Fitting a minibinder to a phage protein

This site on a phage protein asks a binder to do two kinds of chemistry at once. It offers aromatic and aliphatic side chains that need covering, alongside loops rich in serine, arginine and lysine that need polar partners or access to water. The binder facing it is a helical protein of 66 residues. All structures and binding effects described here are computed predictions rather than measurements.

Target sequence: MNAAENLFTGFEDLGDDFATVEINNEAPKTLEDVSMGARPNSRKEVKLYRDKCTKCAGTGLYRGPSSYGRACFACGGVGYKEYKTSPEQRAKSRAKAAEKRIEKICSAAQERDLKIKAFEAAHPDIIEWWTGNSFSFAQSLQESLYKYGSLTENQIAAAKRAIENLAKYREKVAAQEAAAPTLDISGIEKAFEKAKESGIKRPKIRLAGEGEEPLIVVVKEASAHSRNAGSLYVLGDIYLGRITNGKFIKSRDCTDTEHDDVLKMFEKPMESAVAYGRKTGQCSCCGRELTNHASIEMGIGPICAGKFFG

Starting binder: DDDREENLAFLRRMFRRRGYTPDDFFYFTEVLLGRDDEELAFMSQEEFLRRFFEYRARGLIPFRRR

Predicted complex (target, then binder):
């Protein structure tokens, strides 16, 4: 059974398009957000103040292209607006609204900063998690926290599921390594080091099992840039497994028969390399055809023998 | 062999072109699929995408494209 599919809960609420919550932090619009109307006092004459309509610059005409003769929508064609308040009163109202807008922005920033501190105190596991990785999901959550001061409950739950899934993965890998059989690879490691000193960039060695139709494998080093750097790969027709710290960790496609065959090859790996050469007529190190009787009996060509073993 | 290394590099590039990070690739392949680099080297592009979209449809993929 594939334990990964059974261990992990879904992220159905997140989807591929899960986005940070976008909060509109726009300040209130200009001084016009405040009420400009005042009810007249009983029995007093109300003085009206006329200002030139800024939309039409006093013409009363719509200034759009191809719109000759249309009335200005802001003033209705009269070219001015009347107010019950003076220009000074309106300017004072605009200034007060602007001051309040600045106060709201500063207060919101302070509240956000307090929320961030509270979140960091409440969820240190999430902070540690996204500090230690570059998952795009984790980066998105981090950006959302510092922009808005909080995460939703669904976002927190999804982070905790990812943390749990990573912990289960590490536990599974540790259990695999603990249960894996140990192989003696010291001879192969020495040969590969010597081959690299001789200028071979990617040394390989081929092993054959017993019988008339034996399992044949290629042993090679993992790339230095791989997550498995320092390990050896065991390749048949398919990837059979890797050797990490002397432990053979079989692939999921490696059958029990193939697994046992690999273990047997590694009881005496140099004999398995000779067997490859004798059974195939090809050098176990480079795969080139062996042309003389002595090379066929050795299973390794004279040049490779010098470079790997010499 | 070189063909398998080239296929793995192609899968990584294809995943990066879709806007995912190297850690997203690790999470999908090793954590969810349980396959390391050499197992992936044998996986066709079609099979890789089929599994990715299957896992996404099941809600198992937490990360998003950038």
């Amino acid at each position: 059974m594939n334990a990964a599919e059974n261990l992990f809960t879904g992220f159905e609420d997140l989807g591929d398009d899960f986005a940070t919550v976008e909060i509109n932090n726009e300040a209130p619009k200009t001084l016009e957000d405040v009420s400009m109307g005042a009810r007249p006092n009983s029995r007093k004459e109300v003085k009206l103040y006329r200002d030139k309509c800024t939309k039409c610059a006093g013409t009363g005409l719509y200034r759009g292209p191809s719109s000759y003769g249309r009335a200005c929508f802001a003033c209705g064609g009269v070219g001015y607006k009347e107010y019950k308040t003076s220009p000074e009163q309106r300017a004072k109202s605009r200034a007060k609204a602007a001051e309040k807008r600045i106060e709201k922005i500063c207060s919101a920033a302070q509240e956000r900063d307090l929320k961030i501190k509270a979140f960091e105190a409440a969820h240190p596991d999430i902070i540690e998690w996204w500090t230690g990785n570059s998952f795009s999901f984790a980066q998105s959550l981090q950006e959302s926290l510092y922009k808005y001061g909080s995460l939703t409950e669904n976002q927190i739950a999804a982070a905790k599921r990812a943390i749990e899934n990573l912990a289960k993965y590490r536990e599974k890998v540790a259990a695999q390594e603990a249960a894996a059989p140990t192989l003696d690879i010291s001879g192969i490691e020495k040969a590969f080091e010597k081959a690299k000193e001789s200028g071979i960039k990617r040394p390989k060695i081929r092993l054959a099992g017993e019988g008339e139709e034996p399992l044949i494998v290629v042993v090679k080093e993992a790339s230095a840039h791989s997550r498995n750097a320092g390990s050896l790969y065991v390749l048949g027709d398919i990837y059979l497994g890797r050797i990490t710290n002397g432990k053979f960790i079989k692939s999921r496609d490696c059958t029990d028969t193939e697994h046992d065959d690999v273990l047997k090859m590694f009881e005496k790996p140099m004999e398995s390399a000779v067997a490859y050469g004798r059974k195939t007529g090809q050098c176990s190190c480079c795969g080139r055809e062996l042309t003389n009787h002595a090379s066929i009996e050795m299973g390794i060509g004279p040049i490779c023998a010098g470079k790997f073993f010499g | 062999d070189d063909d398998r290394e080239e296929n793995l590099a192609f899968l990584r590039r294809m995943f990066r072109r879709r806007g995912y990070t190297p850690d997203d690739f690790f999470y999908f392949t090793e954590v969810l699929l349980g396959r390391d680099d050499e197992e992936l080297a044998f996986m066709s592009q079609e099979e890789f995408l089929r599994r990715f979209f299957e896992y996404r449809a099941r809600g198992l993929i937490p990360f998003r494209r950038r």

At the outset, the binder's second helix lies against the target's Phe135, Leu166 and Tyr169, while its acidic third helix reaches Ser226, Arg227 and Tyr239. Each variant adds one mutation to the working design, meaning the best design so far.

The first variant changes Leu49 to Glu in the binder's fourth helix, and predicted affinity shows no real departure from the starting design. Neither side chain makes lasting contact with the target, so the new charge has no partner there. Leu49 stays.

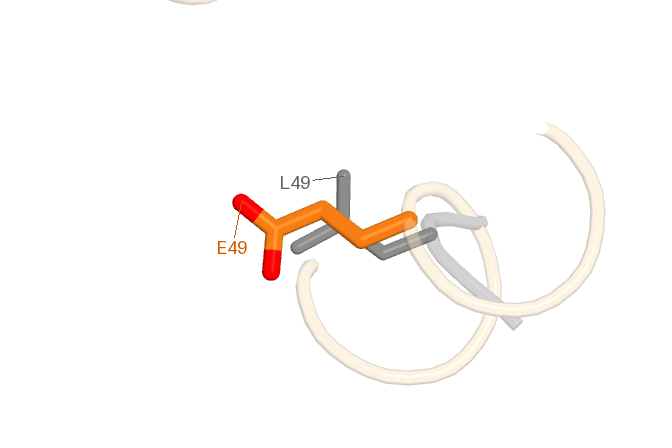
Leu49 to Glu, with the old side chain in gray and the new in orange; target residues, blue in these close-ups, are too distant to appear here. Here and below, any dashes link polar atoms that lie close in one sampled model; a bond that most other predictions lack is treated as absent in the text.

Met14 to Gln in the first helix, when compared with the working design, produces roughly equivalent predicted binding. Neither residue holds on to the target. The binder shifts, and its Val31 gains packing against the target's Asn165 while its Asp36 loses a salt bridge to Arg242. Such changes may offset one another, and Met14 is retained.

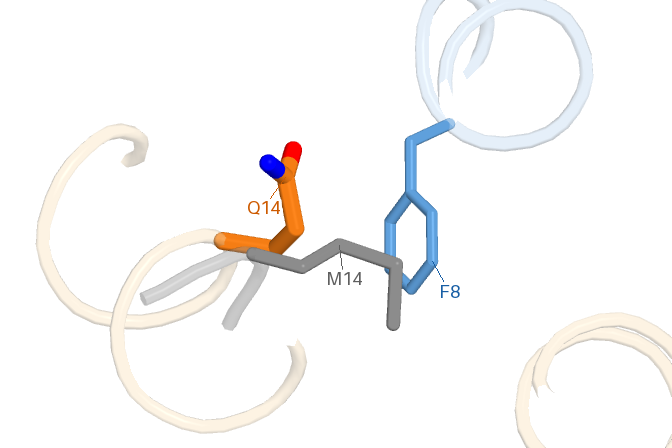
Met14 to Gln, shown with the target's Phe8.

Introduced into the third helix, Glu38 to Phe produces no net change in predicted binding. The glutamate forms a salt bridge with the target's Lys220 and rests against Tyr233 and Tyr239. The ring keeps both tyrosines and adds Asn228, Ser231 and Arg242, but that salt bridge goes, as do others when the binder moves. Extra packing seems only to repay the lost charge pairing, so Glu38 remains.

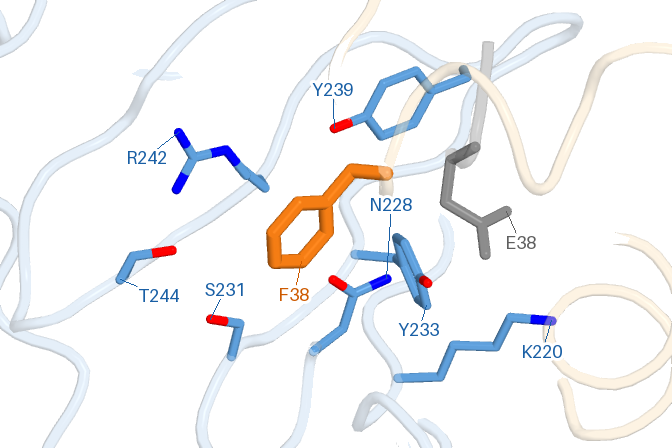
Glu38 to Phe among target residues including Lys220, Tyr233, Tyr239 and Arg242.

For Asp37 to Glu, also in the third helix, the prediction is an improvement over the working design. The aspartate has a hydrogen bond to the target's Ser226 and a salt bridge to Arg227. Glutamate, one methylene longer, gives up the bridge but keeps the hydrogen bond and nestles against Ser226. The binder also resettles, bringing its Tyr27 onto the target's Ala162 and its Val31 onto Asn165 and Leu166. The longer reach may let the second helix sit better. Glu37 is carried forward.

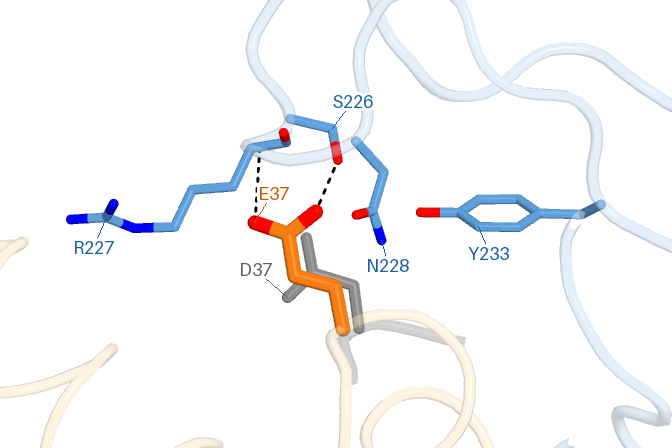
Asp37 to Glu beside the target's Ser226, Arg227, Asn228 and Tyr233.

Further along that helix, Phe42 to Tyr produces tighter predicted binding than the working design. Phenylalanine lies against the target's Ile238 and Tyr239, and tyrosine keeps the Tyr239 contact. Its hydroxyl makes no evident hydrogen bond to the target, so the contacts do not explain the gain. Tyr42 is kept.

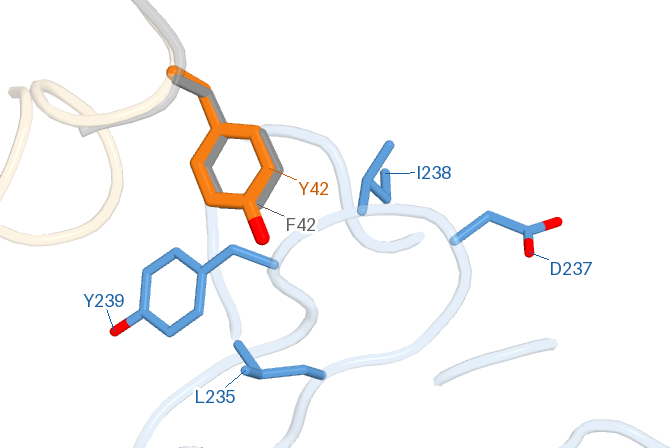
Phe42 to Tyr with the target's Leu235, Asp237, Ile238 and Tyr239.

Introduced into this updated design, Met14 to Gln again produces no net change in modelled binding. The position still has no stable partner on the target with either side chain, and methionine stays.

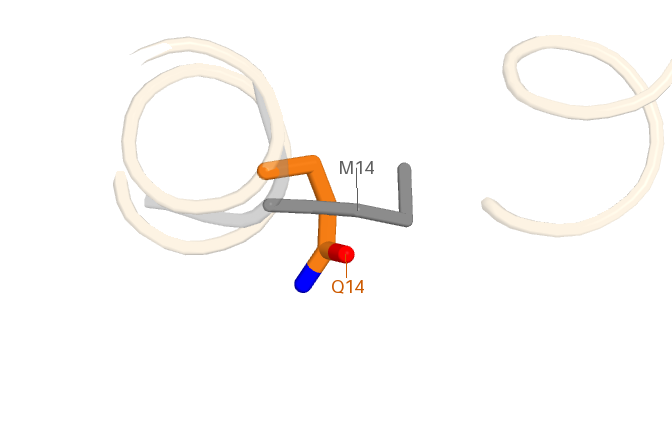
Met14 to Gln, with no target residue near enough to draw.

With Phe26 to Met in the second helix, predicted affinity declines steeply from the working design. The phenylalanine ring packs against the target's Tyr169 and Arg227. Methionine keeps Arg227 but trades Tyr169 for Phe135 as the binder shifts. A flexible thioether is probably a poor substitute for a broad, rigid ring against Tyr169. The mutation is dropped.

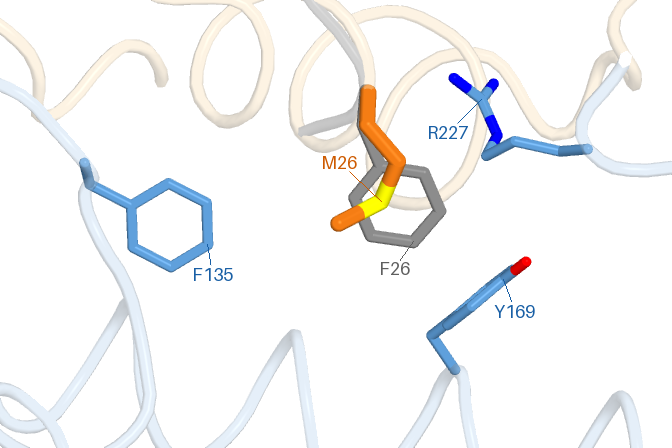
Phe26 to Met with the target's Phe135, Tyr169 and Arg227.

Phe26 to Tyr, compared with the working design, produces looser predicted binding. The ring still meets the target's Arg227 but leaves Tyr169, and the binder's Glu30 stops packing against Tyr169 too. Aromaticity alone appears insufficient, perhaps because the added hydroxyl is hard to accommodate. Both replacements lose the same tyrosine contact, and Phe26 stays.

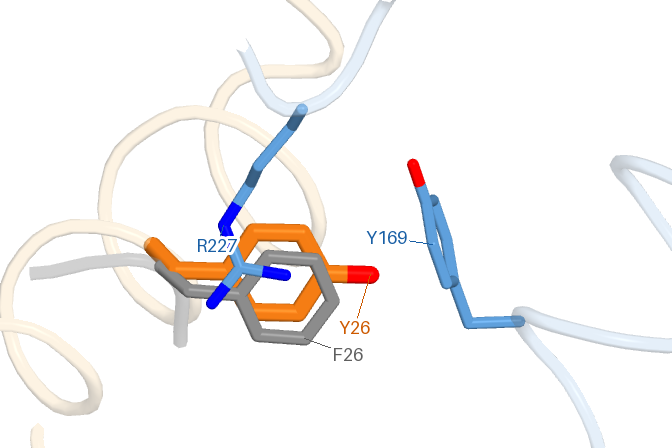
Phe26 to Tyr with the target's Tyr169 and Arg227.

Introduced near the start of the second helix, Asp23 to Ser produces no net change in computed binding. Aspartate hydrogen-bonds to the backbone of the target's Ser134 and touches Ser134 and Phe135. Serine still bonds to Ser134 and touches Phe135, which suggests that a small polar group serves without the charge. Asp23 remains.

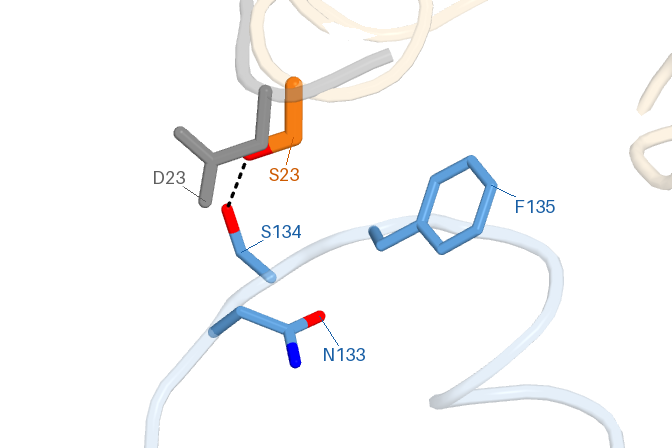
Asp23 to Ser beside the target's Asn133, Ser134 and Phe135.

Glu37 to Lys brings a large predicted decline from the working design. Glutamate hydrogen-bonds to the target's Ser226 and the backbone of Arg227. With lysine, the binder cannot be placed reliably, so its new contacts are unknown. A plausible cause is that lysine's ammonium group cannot accept those bonds and brings positive charge toward an arginine. Glu37 is retained.

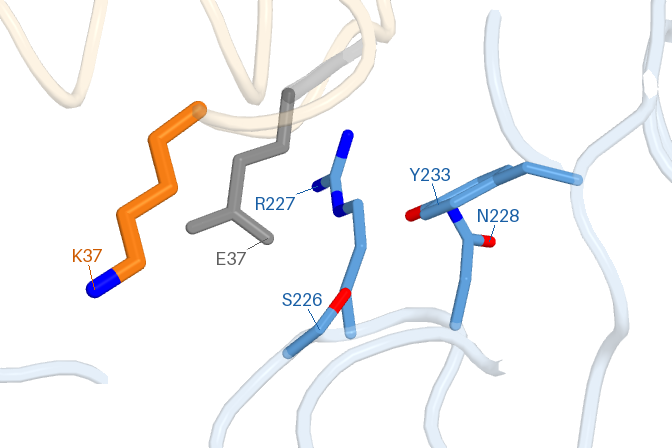
Glu37 to Lys with the target's Ser226, Arg227, Asn228 and Tyr233.

Asp24 to Gln in the second helix produces tighter predicted binding than the working design. Aspartate bonds to both the side chain and backbone of the target's Ser136, whereas glutamine only grazes Phe137. The binder moves, and its Asp23 leaves Ser134 to bond with Ser136. The benefit may come from this rearrangement more than from glutamine's own contacts. Gln24 joins the working design.

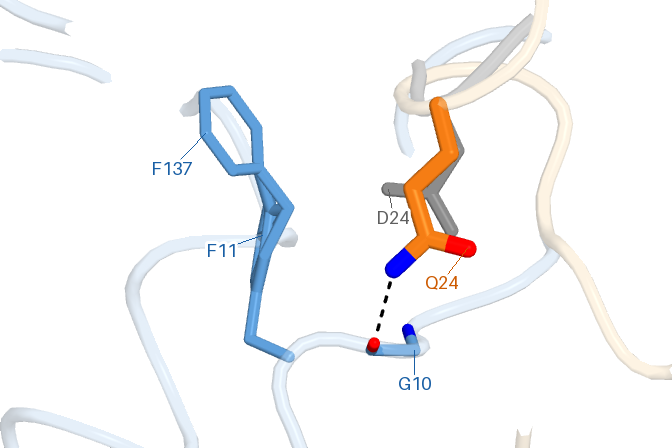
Asp24 to Gln, with the old binder laid onto the new pose, near the target's Gly10, Phe11 and Phe137.

Introduced into the first helix, Glu5 to Arg produces no net change in predicted binding. Salt bridges to the target's Arg202 and Lys220 give way to a positive charge close to Arg202. That looks costly, but the binder shifts, and new packing of its Arg16 on the target's Phe18 and its Pro22 on Phe11 and Leu14 may compensate. Glu5 stays.

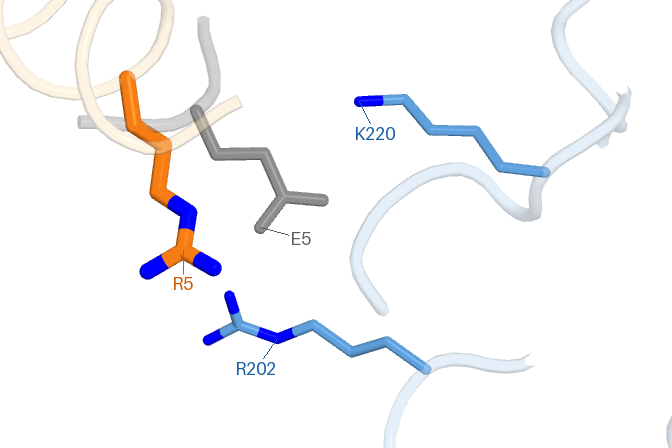
Glu5 to Arg with the target's Arg202 and Lys220.

Leu49 to Glu, tried on the current working design, gives a predicted improvement. Neither residue engages the target steadily, and the binder shifts and loses the salt bridge from its Asp2 to the target's Arg202. These contacts leave the gain unexplained, though the result shows that a once-neutral mutation can fare differently in a new background. Glu49 is kept.

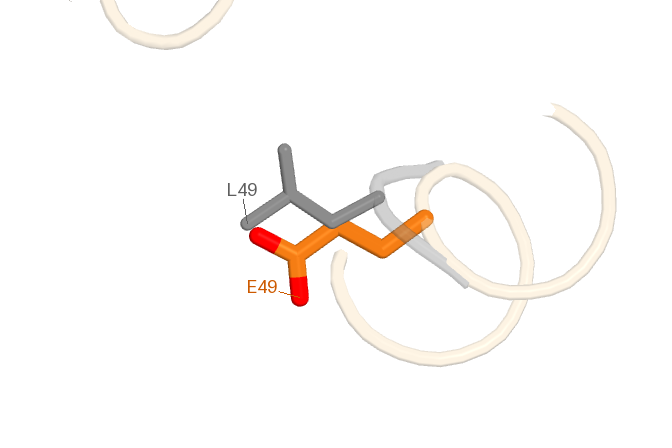
Leu49 to Glu, with no target residue close enough to show.

Glu37 to Asp, compared with the working design, produces much looser predicted binding. The shorter side chain keeps the hydrogen bond to the backbone of the target's Arg227 but loses Ser226, and the binder's Glu39 no longer packs against the target's Arg252. Since the charge is unchanged, reach is the likely difference. Glu37 remains.

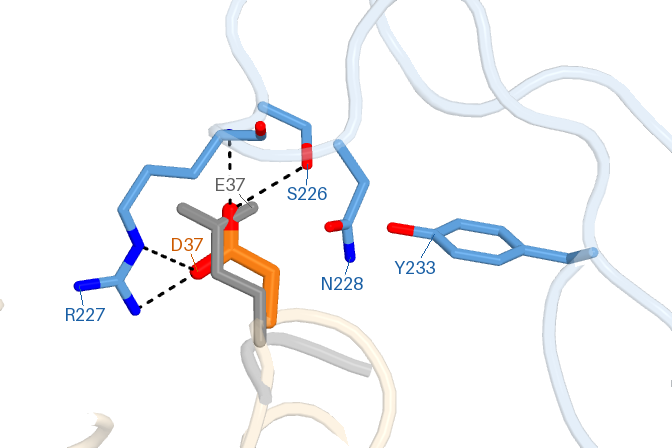
Glu37 to Asp with the target's Ser226, Arg227, Asn228 and Tyr233.

The best design overall combines Asp24 to Gln, Asp37 to Glu, Phe42 to Tyr and Leu49 to Glu, and is predicted to bind far better than the start. Its interface is modelled with confidence, and in this model Gln24 does hydrogen-bond to the target's Ser136, while Tyr42 touches both Ile238 and Tyr239.

Final binder: DDDREENLAFLRRMFRRRGYTPDQFFYFTEVLLGRDEEELAYMSQEEFERRFFEYRARGLIPFRRR

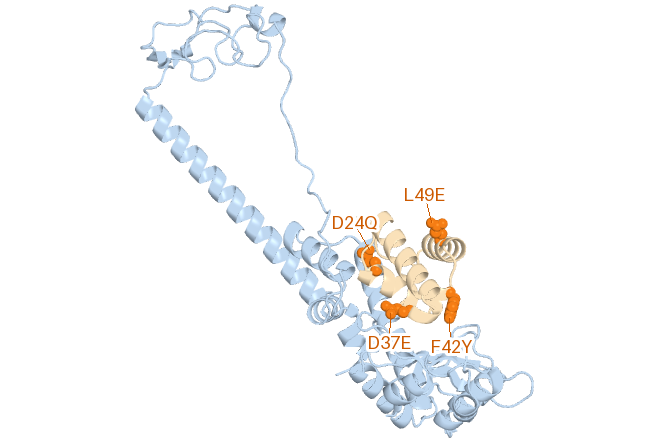
The final complex, with the target in pale blue, the binder in pale orange and the side chains that differ from the start as orange spheres.

The predictions favor a binder that holds this target through its second and third helices. On the second, they favor phenylalanine at 26 against the target's Tyr169 and Arg227, glutamine at 24 and a small polar residue at 23. The binder's Tyr27, Glu30 and Val31 complete that face, though they are untested by mutation. On the third, they favor glutamate at 37, long enough to reach the target's Ser226 and the Arg227 backbone, and tyrosine at 42 against Tyr239. Away from the interface, glutamate at 49 is favored once the other changes are present. Extra aromatic bulk at 38 brings no predicted benefit, and the choices to avoid are methionine or tyrosine at 26 and a shorter or positively charged side chain at 37.